The binder covers a surface of an alphaproteobacterial NlpC/P60 domain-containing protein where a β-strand presents both backbone groups and arginine side chains. An acidic helix adjoins this strand, as do loops and neighboring strands that carry aromatic and aliphatic residues.

Target sequence: MDRLVGSYLMTPVDQTQFAGEGVGGNCVQASVASILDLPLSAVPHFLEAAPTPSEWELAFWDWCEERGIGLIRRSGEWIFDGYYLASGPSPRGVNHMVVYRDGVLAHDPHPSRAGVLEVRQTWVLAPLDPAAIRLRTAVSA

Starting design, an 84-residue minibinder: RFRLEVTNRETGRSITVVRKTFEILRRTLLEVRKRQPHELIEVLVRGKDGKYLKIVEKRALQLKPGESSTMYVGPIEIKVTRLN

Structure prediction before any mutation:
């Protein structure tokens, strides 16, 4: 996984919190940081940042919008060119988010690297602002 | 803030977009469409000026927070909700 032939552009970011700890695991924070080439600290832990943990998705939608990132969620598997996010059940019995590229798992921020058992949702990002092309650089917004 | 949900009732496939304004929502749909065509996005933006997306926007602007408006185009359900 960590060795990709010279075409690998994403810098993997691992999660630091896990299910059963605090408000829950930060796989979404880590997956978003990975796909955007940001340090973990530049992306909120959305379970923690939201008014309540159940509102984490709204916090994610808003964060992307504030940074000029278009975001669409699709039910089930959607194979997309380039990097995107996928979520579904994990072998650990909790919902999990990982990074995909061209229909293949690119990075699982969990130490197990086990991915998801099934892609139940696909999340596609697109820059809305030409300045947002710098999404893969250090924190800027 | 608006949530747009587009579902093919025959297949159960759906897309969801949540944005603060319809301008940003429209741009999101168009930018994702440029990267890869999607049948449910095409329903909204197909034709001159994106007829169905304009209809959805007009309905959405009349909603109070918490209200939804649903329309159908064949098997496709288009639901817009005003969240706040």
């Amino acid at each position: 996984m960590d060795r990709l032939v010279g075409s690998y552009l994403m810098t993997p970011v691992d999660q630091t919190q896990f299910a059963g700890e605090g408000v829950g695991g930060n796989c979404v924070q880590a997956s978003v940081a990975s796909i955007l080439d940001l340090p973990l600290s530049a992306v909120p832990h959305f379970l923690e940042a939201a008014p309540t943990p159940s509102e984490w998705e709204l916090a994610f939608w808003d964060w992307c919008e504030e940074r000029g990132i278009g975001l669409i969620r699709r039910s089930g598997e959607w194979i997309f060119d380039g990097y995107y996010l996928a979520s579904g059940p994990s072998p650990r019995g909790v919902n999990h988010m990982v990074v995909y590229r061209d229909g293949v798992l690119a990075h699982d921020p969990h130490p197990s690297r086990a991915g998801v058992l099934e892609v139940r949702q696909t999340w596609v990002l697109a820059p809305l602002d030409p300045a947002a092309i710098r999404l893969r650089t250090a924190v800027s917004a | 803030r608006f949530r747009l949900e587009v579902t093919n009732r025959e297949t159960g496939r759906s897309i969801t977009v949540v944005r603060k304004t319809f301008e940003i929502l429209r741009r999101t749909l168009l930018e994702v469409r440029k990267r890869q065509p999607h049948e449910l996005i095409e329903v909204l933006v197909r034709g001159k000026d994106g007829k169905y997306l304009k209809i959805v926007e007009k309905r959405a602007l009349q909603l109070k927070p918490g209200e939804s408006s649903t329309m159908y185009v064949g098997p496709i359900e288009i639901k817009v909700t005003r969240l706040n």

The binder's second strand pairs with the target backbone at Arg73 and Ser75, and its first helix lies across target Ile72, Phe80, Val124 and Leu128. Each step makes substitutions in the template, the best binder so far. All structures and binding effects described here come from calculation rather than experiment.

## Step 1: Arg1→Met

The binder's N-terminal Arg1 forms a salt bridge with target Asp62. With methionine in its place, predicted affinity falls, and the template is unchanged. Met1 only grazes the aspartate, and binder Lys20 loses its salt bridge to target Glu66, so weaker attraction to the acidic helix is the likely cost.

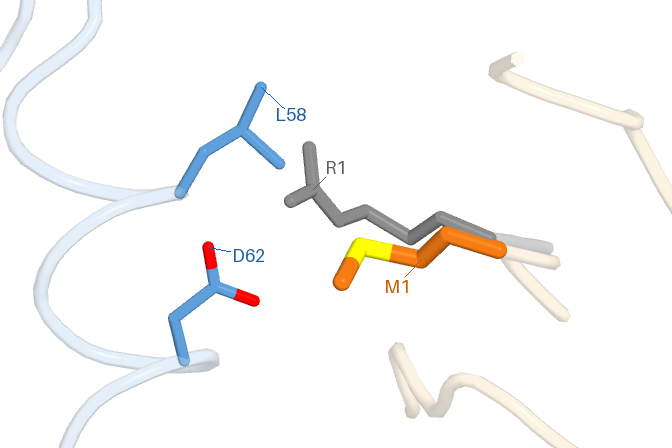
Arg1→Met near target Leu58 and Asp62, with the old side chain gray, the new one orange and target residues blue. These views use one predicted model apiece and draw its polar contacts as dashes; the text goes by what most predictions agree on, which may be fewer bonds.

## Step 2: Glu31→Pro

Glu31, in the binder's first helix, rests against target Leu128. The proline variant ranks far worse and is discarded. No reliable binding arrangement emerges, plausibly because proline, lacking an amide hydrogen, disrupts the helix.

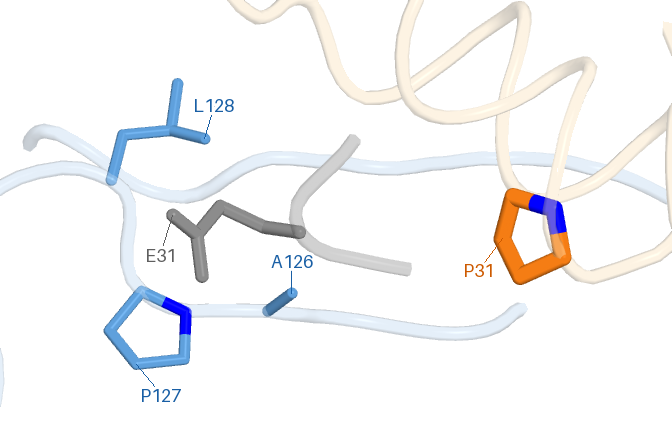
Glu31→Pro, overlaid on the template's pose, with target Ala126, Pro127 and Leu128.

## Step 3: Leu29→Asp

Leu29, in the same helix, makes only marginal contact with target Ile72. Aspartate is computed to be strongly unfavorable, so leucine stays. The variant cannot be placed on the target with confidence. So small a contact hardly explains this; the leucine may instead support the binder's own hydrophobic packing.

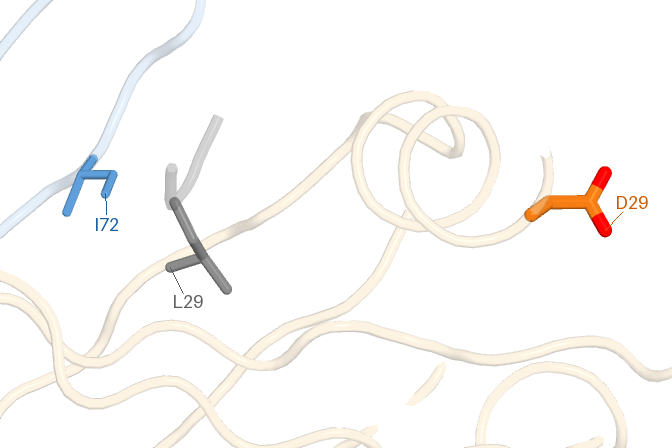
Leu29→Asp, overlaid on the template's pose, beside target Ile72.

## Step 4: Thr16→Asp

Thr16, on the binder's pairing strand, lies against target Arg73 and hydrogen bonds to it through both backbone and side chain. Predicted affinity rises with aspartate, and this variant becomes the template. Asp16 keeps the backbone pairing and forms a salt bridge with Arg73, the probable source of the gain. Binder Val17 also reaches target Trp61, and binder Gln36 bonds to the backbone of target Asp81.

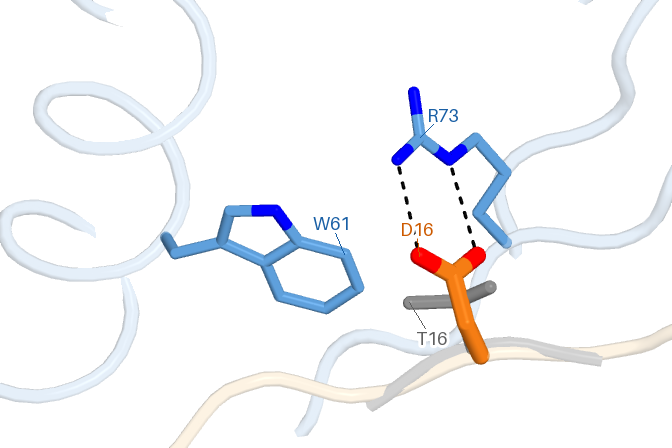
Thr16→Asp with target Trp61 and Arg73.

## Step 5: Arg3→Asn

Arg3, on the binder's first strand, now sits near the like charge of target Arg73. Asparagine makes predicted affinity fall sharply and is rejected. Asn3 has no persistent contact with the target, and the interface does not explain the loss. Arg3 may matter within the binder, perhaps by stabilizing its sheet.

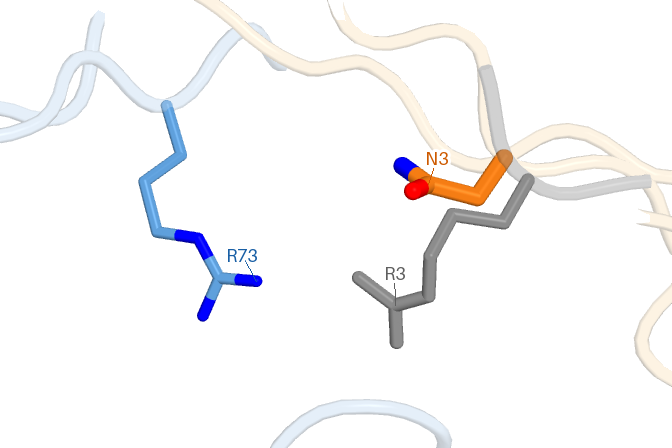
Arg3→Asn near target Arg73.

## Step 6: Arg13→Glu + Ile24→Phe

Arg13, on the pairing strand, lies against the similarly charged target Arg74, while Ile24 in the first helix touches target Glu65. The pair ranks worse and is dropped. Glu13 forms a salt bridge with Arg74 and Phe24 adds contact with target Leu128, but binder Val32 leaves target Val124. The larger ring may unsettle the helix, although neither substitution can be blamed alone.

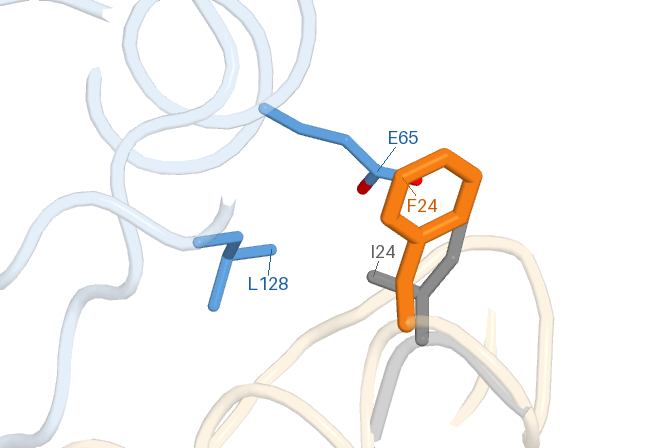
Ile24→Phe with target Glu65 and Leu128.

## Step 7: Asp16→Thr + His38→Asp

Asp16 holds the salt bridge to target Arg73; His38, in the loop after the first helix, hydrogen bonds to target Arg74 and touches target Trp78. This variant is predicted to bind more weakly, and the template stands. Asp38 gains a salt bridge to Arg74 while Thr16 gives up the one to Arg73. Step 4 suggests that the reversion contributes, but Asp38's own effect is uncertain.

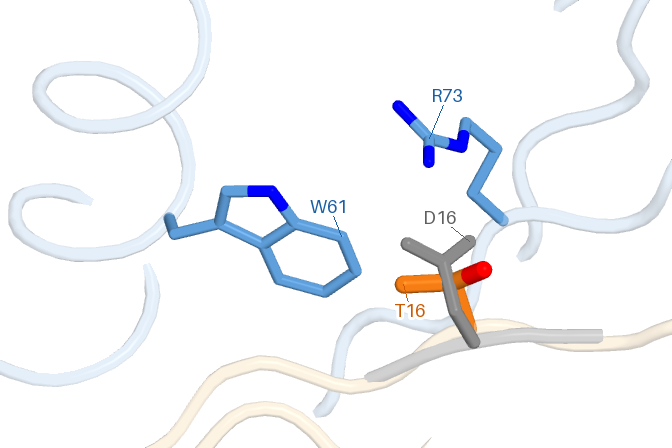
Asp16→Thr with target Trp61 and Arg73.

## Step 8: Ser14→Tyr + Gln36→Trp

On the pairing strand, Ser14 hydrogen bonds to target Ser75. The binder's loop residue Gln36 touches target Phe80 and bonds to the target backbone at Ile79 and Asp81. Together the substitutions are computed to be unfavorable, and neither is kept. Tyr14 preserves the backbone pairing, and Trp36 meets target Trp78, Phe80, Val124 and Ala126. Both positions lose their side-chain hydrogen bonds, which the added packing may fail to repay.

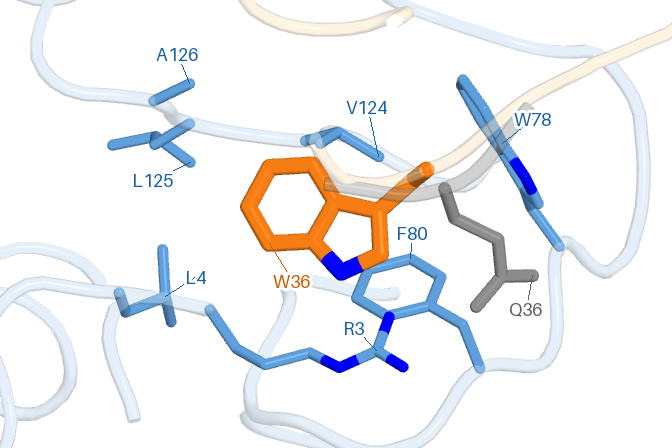
Gln36→Trp among target Trp78, Phe80, Val124 and Ala126.

## Step 9: Gln36→Met

Gln36, with its bonds to the target's loop backbone, is now replaced alone. Predicted affinity falls, so glutamine remains. Met36 still touches target Phe80 but loses the hydrogen bonds to target Ile79 and Asp81. Since the side chains are similar in size, the polar amide appears to be what matters.

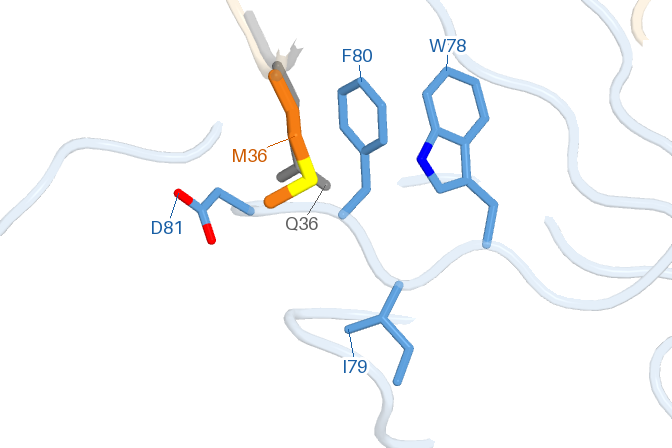
Gln36→Met beside target Trp78, Ile79, Phe80 and Asp81.

## Step 10: Arg35→Pro

From the end of the first helix, Arg35 hydrogen bonds to the target backbone at Tyr83 and Leu125. The variant is predicted to bind far more weakly and is set aside. Pro35 makes no lasting contact, and the binder shifts on the target. Loss of an anchor and distortion of the helix could both contribute.

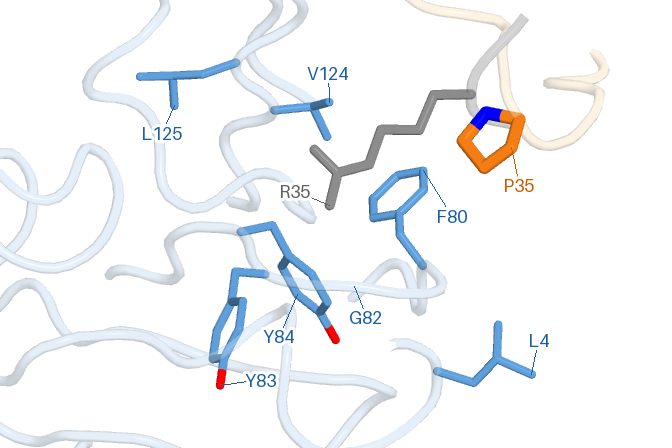
Arg35→Pro near target Phe80, Tyr83, Val124 and Leu125.

## Step 11: Ile15→Asp

Ile15, on the pairing strand, leans on target Arg74. With aspartate the design ranks far worse, and the template is retained. No dependable complex is predicted, despite the opposite charge nearby. Aspartate is a poor strand former, and its short, charged side chain may be costly to bury here.

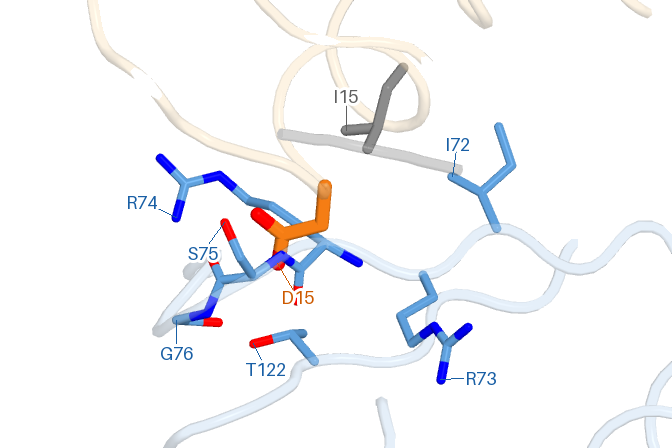
Ile15→Asp, overlaid on the template's pose, with target Ile72, Arg73, Arg74 and Ser75.

## Step 12: Ile41→Phe

Ile41, in the binder's second helix, just brushes target Ile72 and Trp78. Phenylalanine is computed to be unfavorable and is not adopted. The ring settles against Ile72, but binder Arg13 loses contact with target Arg74, and binder Gln36 its bond to target Asp81. The extra bulk may displace its neighbors.

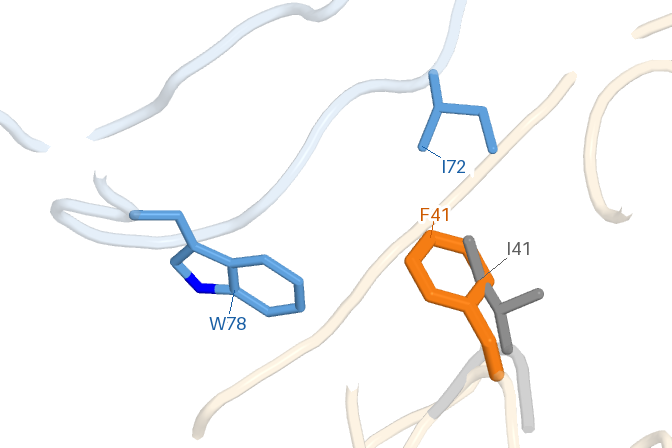
Ile41→Phe with target Ile72 and Trp78.

## Step 13: Arg19→Val + Lys20→Arg

Arg19 ends the pairing strand, touching target Glu65 and bonding to the target backbone at Trp61 and Ile69. Lys20, in the following loop, contacts target Asp62 and Glu65. The variant is predicted to bind more tightly, and both substitutions enter the template. Val19 scarcely reaches Glu65, whereas Arg20 forms salt bridges with Asp62 and Glu65. Binder Ile15 and Val18 gain contact with target Ile72 and Leu58, respectively, although Gln36 loses its bonds to the target backbone. Better charge pairing or valine's preference for strands could be responsible; this step cannot separate them.

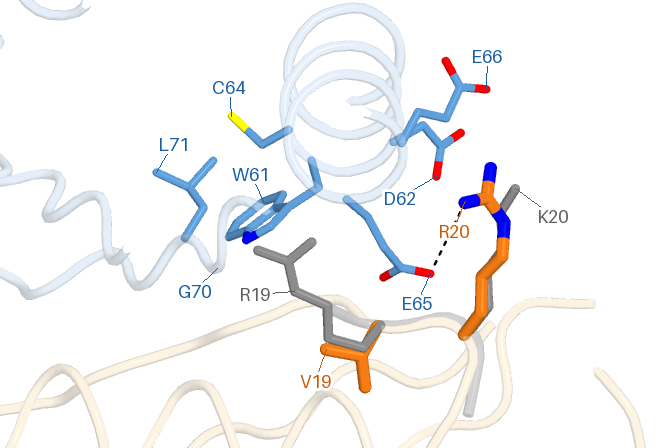
Arg19→Val + Lys20→Arg with target Trp61, Asp62, Glu65 and Glu66.

## Step 14: His38→Phe

In the binder's loop, His38 hydrogen bonds to target Arg74 and rests on target Trp78. Predicted affinity is essentially unchanged by phenylalanine, so histidine stays. Phe38 lies against both residues without the hydrogen bond, suggesting that ring packing can stand in for it.

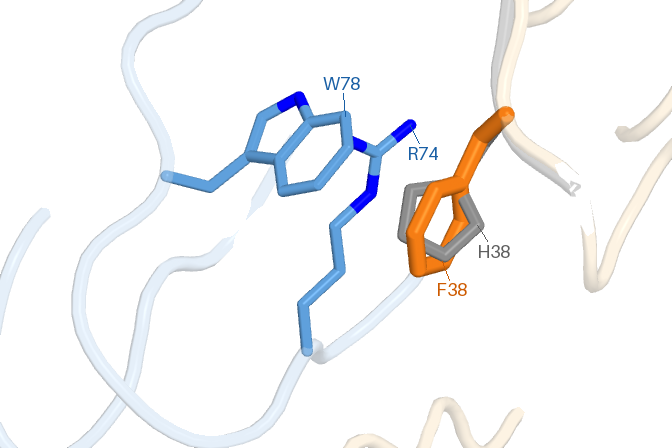
His38→Phe with target Arg74 and Trp78.

## Step 15: Ile15→Gln

The strand residue Ile15 now contacts both target Ile72 and Arg74. Glutamine ranks better and is carried forward. It keeps both contacts and adds a hydrogen bond to Arg74, as does binder Gln36, while the first helix gains some packing and loses some. Unlike the aspartate of step 11, glutamine is neutral and relatively long, which probably lets it combine packing with polar bonding.

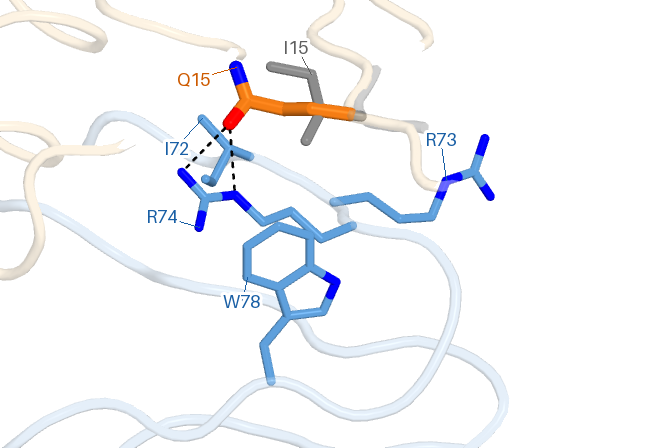
Ile15→Gln with target Ile72, Arg73, Arg74 and Trp78.

## Step 16: Arg20→Lys

In the current template, the loop residue Arg20 forms a salt bridge with target Asp62 and contacts target Glu65. Restoring lysine leaves the ranking about level, and arginine is retained. Lys20 keeps the Glu65 contacts and pairs with target Glu66 instead. Either cation seems adequate, which hints that Val19 mattered in step 13, although the template has since changed.

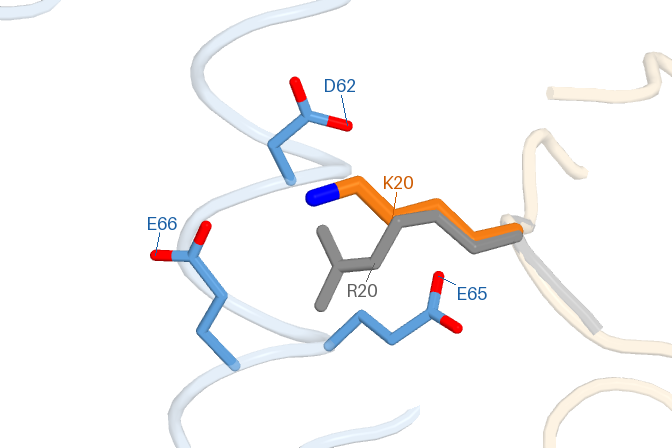
Arg20→Lys with target Asp62, Glu65 and Glu66.

## Step 17: Arg20→His + Arg35→Met

Arg20 engages the target's acidic helix, while Arg35 touches target Val124 and bonds to the target backbone at Asp81, Tyr83 and Leu125. Predicted affinity falls steeply, and both arginines stay. His20 meets target Trp61 and hydrogen bonds to Glu65, with no salt bridge; Met35 makes only nonpolar contact with target Phe80 and Val124. The binder shifts, and its Ser14 loses backbone pairing with target Ser75. Loss of the Arg35 anchor would fit step 10, but His20 may share responsibility.

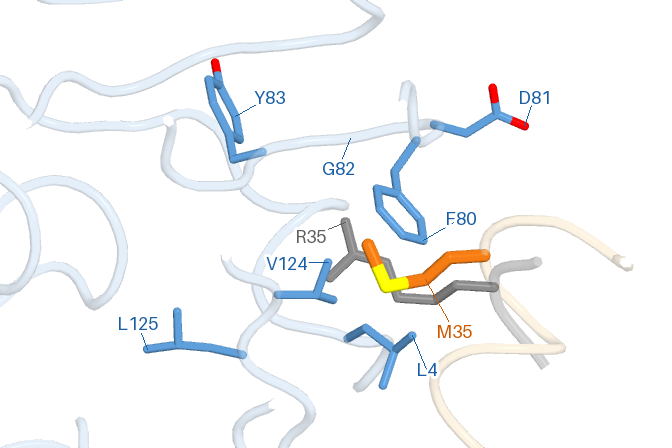
Arg35→Met near target Phe80, Asp81, Tyr83, Val124 and Leu125.

## Step 18: Arg13→Lys

On the pairing strand, Arg13 now bonds to the backbone of target Glu77 and lies against target Trp78. Lysine is computed to be roughly neutral, leaving the template as it is. Lys13 keeps the Trp78 contact without the hydrogen bond, so that bond probably contributes little.

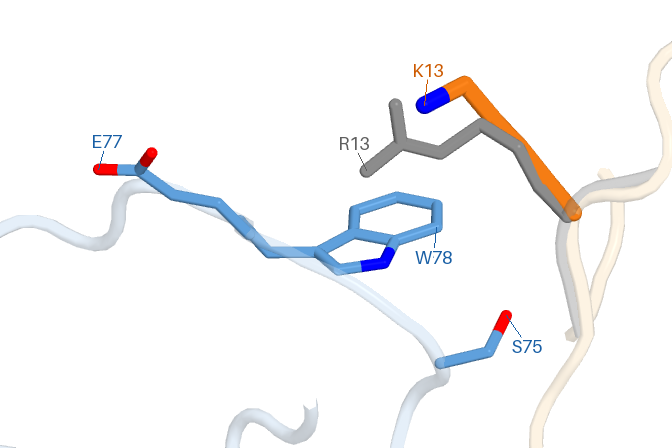
Arg13→Lys with target Ser75, Glu77 and Trp78.

## The resulting design and the target's preferences

The best design is the template from step 15, which carries Ile15→Gln + Thr16→Asp + Arg19→Val + Lys20→Arg. It ranks far better than the starting design, and its interface is predicted with confidence.

Final sequence: RFRLEVTNRETGRSQDVVVRTFEILRRTLLEVRKRQPHELIEVLVRGKDGKYLKIVEKRALQLKPGESSTMYVGPIEIKVTRLN

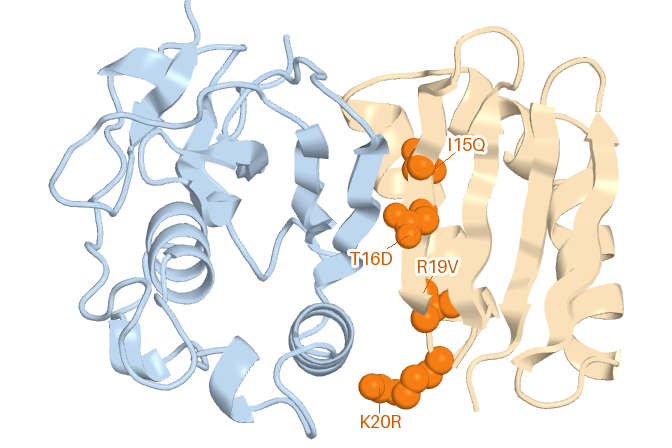
The final complex, with the target pale blue, the binder pale orange and side chains that differ from the start as orange spheres.

The predictions favor a binder strand that pairs, through positions 14 and 16, with target Ser75 and Arg73. On it, they prefer aspartate at 16, opposite Arg73, and glutamine at 15, which packs against and hydrogen bonds to target Arg74. Binder Val17 and Val18 cover nearby nonpolar residues, though neither is varied. Toward the acidic helix, the favored binder has Arg1, and Val19 followed by arginine or lysine.

After its first helix crosses the target's nonpolar patch, the binder appears to be held by Arg35, which bonds to the target backbone, and by the amide of Gln36. Binder position 38 accepts histidine or phenylalanine against target Trp78, and position 13 accepts arginine or lysine.

The predictions disfavor proline in the first helix, aspartate at binder positions 15 and 29, phenylalanine at 41 and nonpolar replacements for Gln36. They also argue against judging a residue by its contacts alone: replacing binder Arg3 with asparagine is costly despite the apparent repulsion it removes, and neither variant with a new salt bridge to target Arg74 improves on its template.